# Designing a minibinder for a UBP-type domain

The target is a UBP-type domain-containing protein from Actinomycetes.

Target sequence: MRDHSDHAGQAFTLRSMNGCPHAAELPTPEPSPRWETCPDCLESGQHPVQLRLCLSCGNVGCCDSSAGRHATKHAGDTGHQVMRSFQPGESWRWCYSCQSLV

Starting minibinder: SPDEEFVRLLRKKQPSMIDYFSSLIDYVEKYIGPEKLKEGQKIIEKRIEGLKNYFKSLVSSKEAKEIVDILLNQILPIVRAKFDYLYKKYGLN

Computed backbone of the complex, before any changes:
Amino acid sequence: MRDHSDHAGQAFTLRSMNGCPHAAELPTPEPSPRWETCPDCLESGQHPVQLRLCLSCGNVGCCDSSAGRHATKHAGDTGHQVMRSFQPGESWRWCYSCQSLV
Amino acid sequence: SPDEEFVRLLRKKQPSMIDYFSSLIDYVEKYIGPEKLKEGQKIIEKRIEGLKNYFKSLVSSKEAKEIVDILLNQILPIVRAKFDYLYKKYGLN
């Protein structure tokens, strides 16, 4: 199991990806999640497929494979550009305006 | 098909391309069983290698190079990190 890329992927992916100005401006430490799941899904009777955490404010919304696409809606509503996966064992970040991992 | 949907998301650089693999890994953990995680990882990584080879055969474009970079330098490390998390969770290291 000890491959060339086994160390969580953070060293190679993060260093090779950019210059994203939106990621550079994120609060440190990251915001606490405001919710354990997508509250908009709960209100609408929808089921989130996967969860996202907004790294600007801690909002939790469902992914674009979900019916509500609430994380993307939140980004459009607020202008917050960077989210991460909120799934266990995942830490990848995405910038909507850069259209890439950051 | 799920593979065709994944290829579409990958070519459009949508973040849900990562959810495809996350969902496969979750399926191995929760429905097949954690005793199959190492076998599941081999299968998933072989699928990534197959996709890399498929897009390299398209070769005449900058798109093929970008896709191979996404598969090897972005998706594969995320997959490996999630399996490493699961190995620790179930004491399989």

Every structure and outcome here is a computer prediction, with no laboratory measurement behind it.

## Contacts along helices 1 and 3

Q: What happens when the binder takes the swaps Q74F and Y85H?

A: The pair is predicted to be harmful, so the starting sequence remains the working design. On helix 3, F74 keeps glutamine's contact with target L101 and adds T13, while H85 rests on target P88 and G89 as tyrosine does. The binder shifts, but these contacts don't explain the decline.

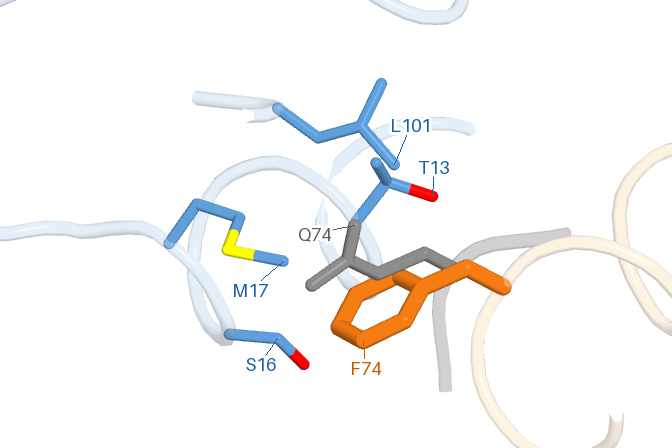
Q74F near target T13 and L101, with the old side chain gray, the new one orange and target residues blue. Here and below, any dashes link polar atoms that lie close in one sampled model; the text goes by what most predictions agree on, which may be fewer bonds.

Q: How does the binder fare with D19L and Y85V?

A: This variant is predicted to be very damaging and has no reliable docked position. Leucine cannot make the salt bridge from helix 1's D19 to target R52, and valine offers target P88 and G89 no ring. Either loss could be responsible.

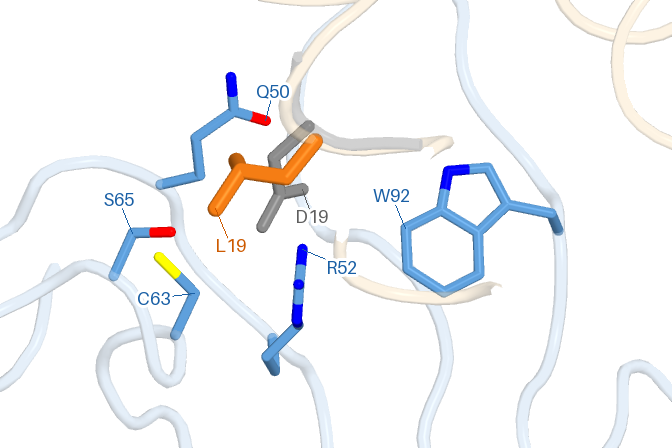
D19L overlaid on the earlier pose, near target Q50 and R52.

Q: What about R80Y with D84S?

A: These swaps are predicted to be harmless but bring no gain, so neither is kept. Neither helix 3 position touches the target consistently, before or after.

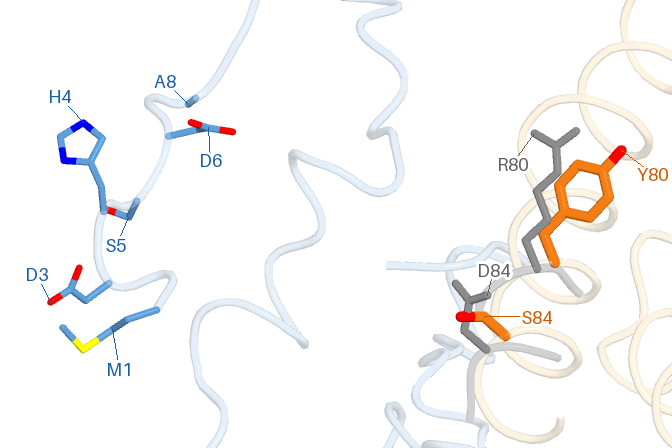
R80Y and D84S, with target D3, H4, S5 and D6.

Q: What do S16L and K82E do?

A: Together they are predicted to destabilize the complex. Binder L16 trades serine's hydrogen bond to target S65 for packing against D64 and S65. Binder K82 forms a salt bridge with target E90 and a hydrogen bond to the P88 backbone; E82 loses both and puts two negative charges side by side. The binder moves, gaining some helix 1 contacts and losing others.

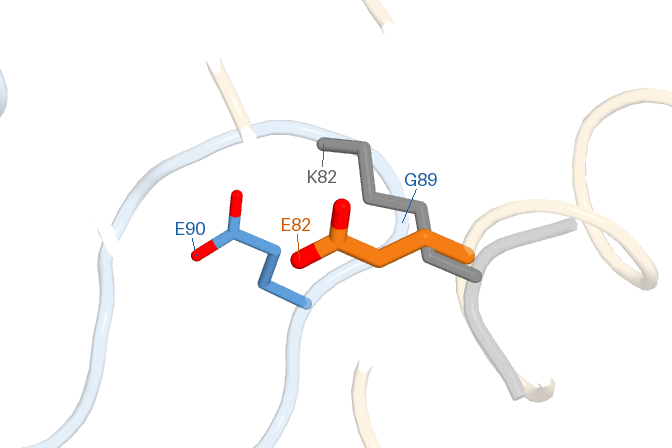
K82E near target G89 and E90, with the old binder overlaid on the new pose.

Q: How do P2E and A81S compare with the working design?

A: The variant is inferior by the score. Binder position 2 stays off the interface, S81 loses alanine's faint contact with target G89, and binder Q74 picks up target F12. Such small changes leave the cause unclear.

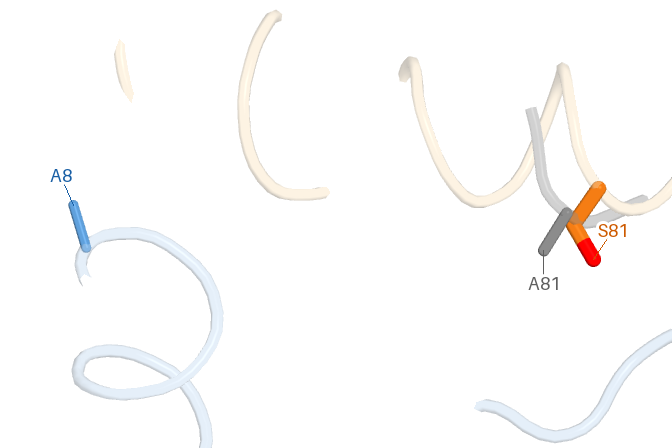
A81S, shown with target A8.

## Around target Q50 and the P88–E90 loop

Q: What follows from S22H and Y85L?

A: The pair is predicted to be severely harmful, leaving the binder's placement uncertain. On helix 1, the small S22 hydrogen-bonds to target Q50 and E90, and histidine may be too bulky there. Leucine also removes the ring lying against the target loop, so the blame cannot be assigned.

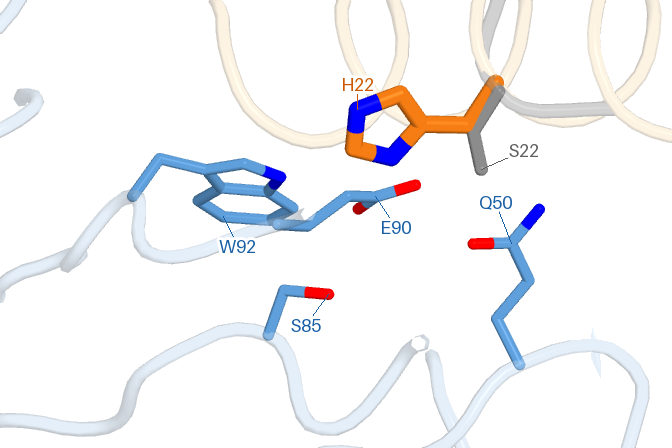
S22H overlaid on the earlier pose, near target Q50, E90 and W92.

Q: What if the binder carries K82F and F83T?

A: These swaps are predicted to destabilize the complex greatly, and no dependable pose emerges. Phenylalanine cannot reproduce lysine's bonds to target E90 and P88. Binder F83 has no regular target contact, though replacing it could affect the binder's own fold.

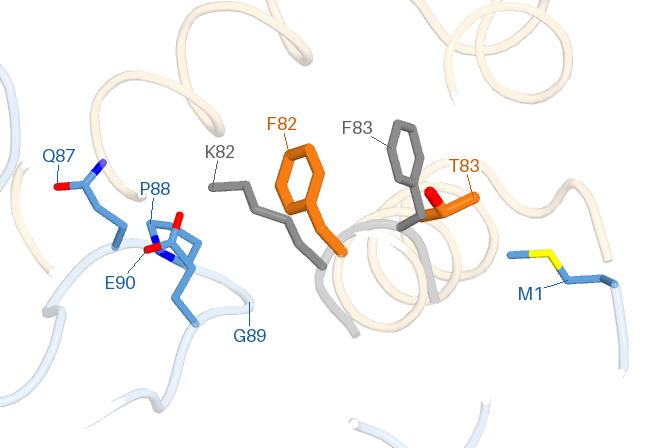
K82F and F83T overlaid on the earlier pose, with target Q87 through E90.

Q: How do Q14R and S22K turn out?

A: This variant is far inferior by the score, with no trustworthy binding geometry. Binder Q14 only grazes target W94 and Q99. Lysine at 22 might seem a natural partner for target E90, but its length may not suit the space serine fills.

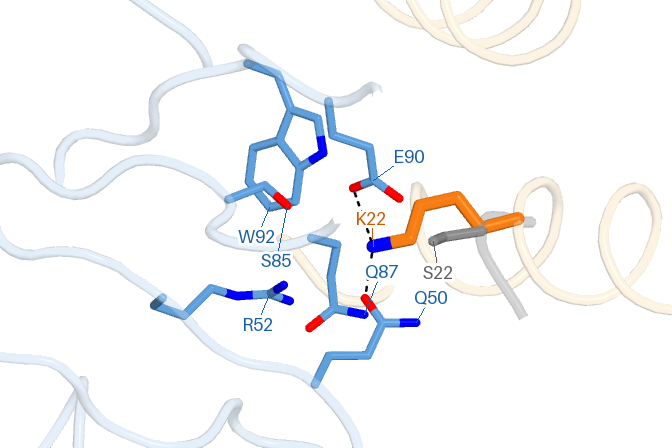
S22K near target Q50, E90 and W92.

Q: And S22N with K82N?

A: The combination is predicted to be highly damaging. Binder N22 bonds to target E90 but no longer to Q50, and N82 merely packs against E90, without lysine's salt bridge or backbone bond. The binder shifts, and its S16 and S23 lose their hydrogen bonds to target S65 and Q50.

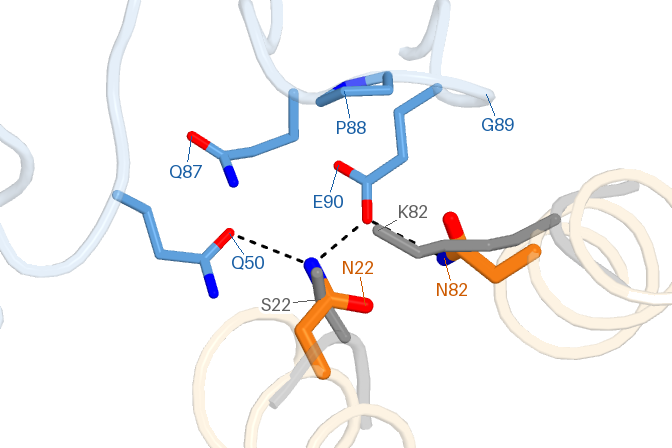
S22N and K82N, with target Q50, P88 and E90.

## Helix 3 and its helix 1 neighbors

Q: What does D84E do by itself?

A: It is predicted to be tolerated, with no real change, and is not kept. The longer acid, like aspartate, makes no lasting contact with the target.

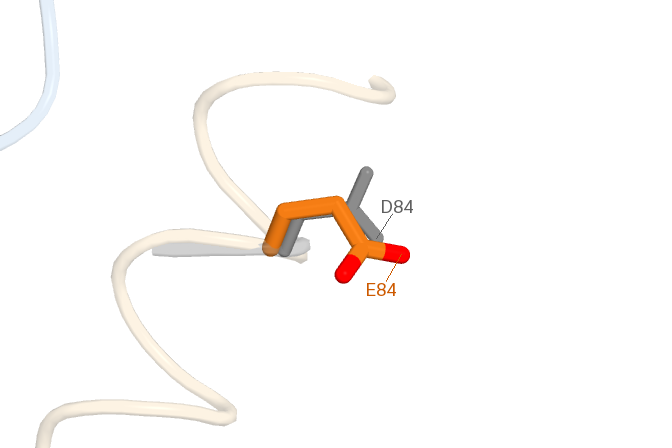
D84E, with the old binder overlaid on the new pose and no target residue close enough to draw.

Q: What does K82L do by itself?

A: This lone swap is predicted to be very harmful, and the binder cannot be placed reliably. Leucine offers a hydrocarbon chain but no charged tip for target E90 or the P88 backbone. That suggests packing alone cannot replace lysine here.

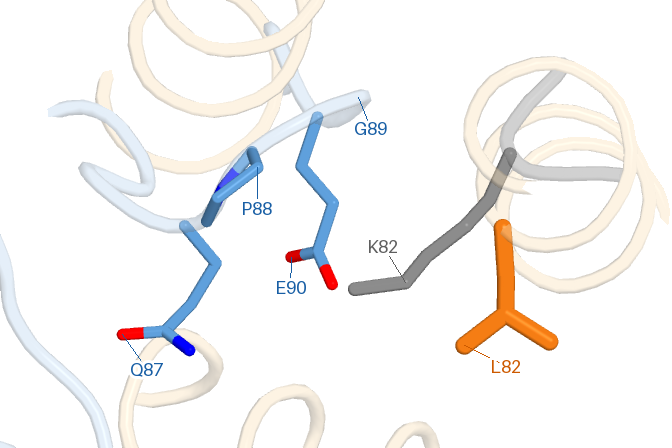
K82L overlaid on the earlier pose, beside target Q87 through E90.

Q: How do S23T and R80N fare?

A: They are level with the working design by the score and are not adopted. Binder T23 preserves serine's hydroxyl and its bond to target Q50, while position 80 stays out of contact. Binder I78 gains contact with target L101, to no evident benefit.

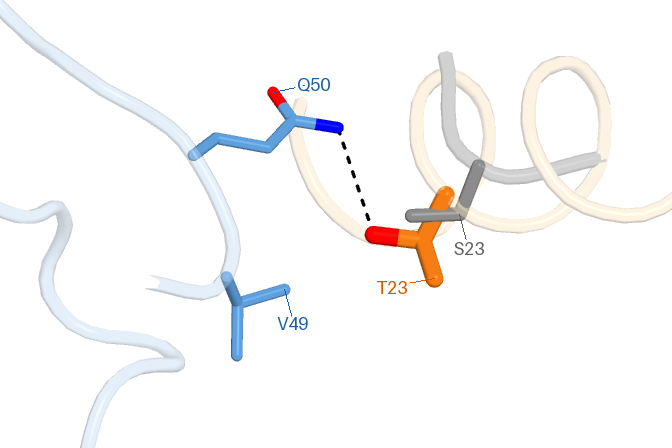
S23T beside target V49 and Q50.

Q: What comes of S22R and Q74Y?

A: The pair is predicted to destabilize the complex strongly. Binder R22 makes a salt bridge with target E90 but gives up serine's hydrogen bonds, and Y74 still touches target L101. As the binder shifts, its S16 loses target S65, and its D19 and S23 lose contacts with Q50. The large arginine may be displacing helix 1, though tyrosine could contribute.

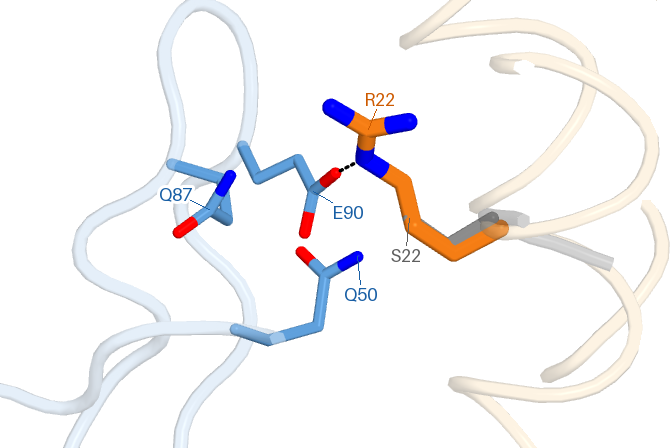
S22R near target Q50, Q87 and E90, with the old binder overlaid on the new pose.

Q: What about R80L and K82A?

A: The variant is predicted to be severely damaging and yields no credible pose. Other swaps at binder position 80 are tolerated, so the likelier cause is alanine's inability to bond with target E90 and P88.

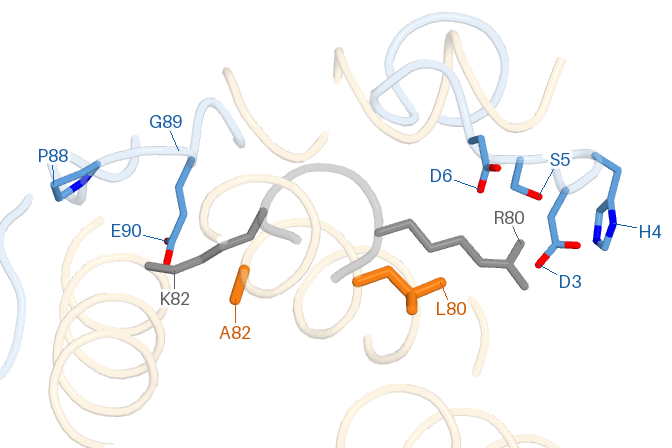
R80L and K82A overlaid on the earlier pose, with target D3 through D6 and P88 through E90.

Q: What is the effect of Y85W?

A: The swap is predicted to be harmless but no improvement, so tyrosine stays. Tryptophan covers the same target residues, P88 and G89. A broad aromatic face may suit this loop, since variants with histidine, valine or leucine here all fare worse, although each carries a second swap.

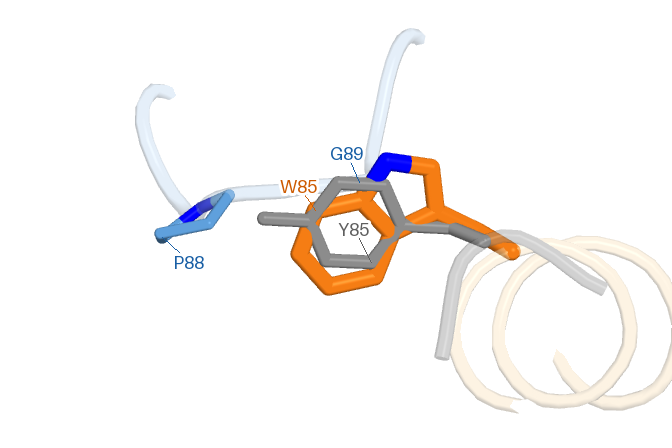
Y85W against target P88 and G89.

## Near target D64 and S91

Q: What happens with P15K and P77E?

A: The pair is predicted to be advantageous and becomes the working design. On helix 1, K15 keeps proline's packing against target M83, W92 and W94 and adds a salt bridge to D64. Lysine's long chain and charged tip plausibly suit this hydrophobic patch with an acid beside it. Position 77 makes no stable target contact, but its contribution cannot be separated.

The pose also changes. Binder E4, K12 and Q14 gain contacts with target F12, Q99 and L101, respectively. Binder S16 loses its bond to target S65, D19 its packing on Q50, and K82 its bond to the P88 backbone.

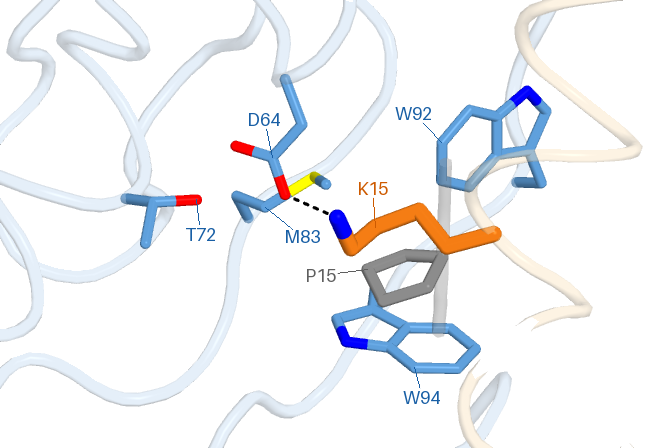
P15K among target D64, M83, W92 and W94, with the old binder overlaid on the new pose.

Q: What does A81E do on top of those swaps?

A: It is predicted to be helpful and joins the working design. Where alanine just brushes target G89, glutamate lies along G89 and E90 and hydrogen-bonds to the backbone and side chain of S91. Its reach probably matters, since serine here makes no consistent contact. On helix 1, D26 gains a hydrogen bond to target Q50, while D19 and S23 lose theirs.

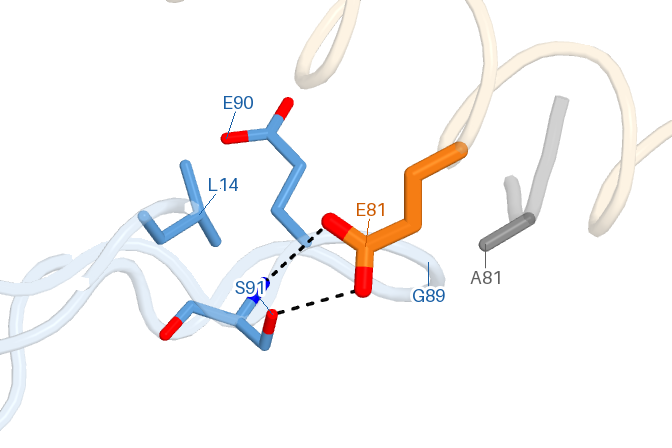
A81E beside target G89, E90 and S91.

## The whole interface

The best design carries P15K, P77E and A81E. It is far superior to the start by the score, and its interface is predicted with confidence.

Final minibinder: SPDEEFVRLLRKKQKSMIDYFSSLIDYVEKYIGPEKLKEGQKIIEKRIEGLKNYFKSLVSSKEAKEIVDILLNQILEIVREKFDYLYKKYGLN

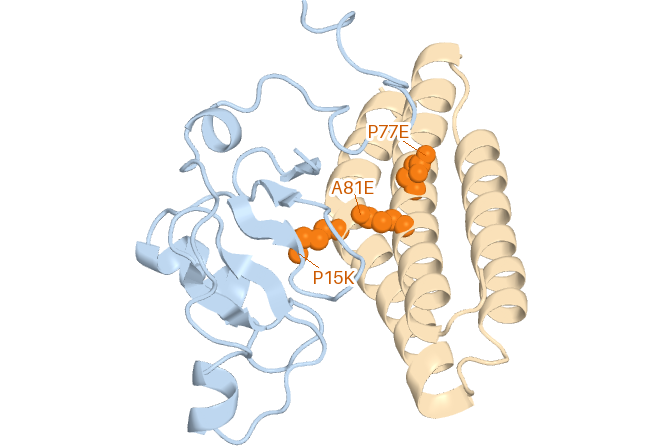
The final complex, with the target pale blue, the binder pale orange and the changed side chains as orange spheres.

On binder helix 1, the predictions favor lysine at 15 to meet target D64 and W94, an acid at 19 opposite R52, and a small serine at 22 bonding to Q50 and E90. Binder I18 and I78, never varied, supply hydrophobic packing against target W92 and L101.

On helix 3, they favor glutamate at 81 for target S91, lysine at 82 for E90, and tyrosine or tryptophan at 85 over P88 and G89. Binder positions 80 and 84 appear permissive.

The predictions argue most clearly against replacing binder K82. They also discourage larger residues at 22, smaller ones at 85, aromatics at 74 and losing the acid at 19, though those warnings all rest on paired swaps.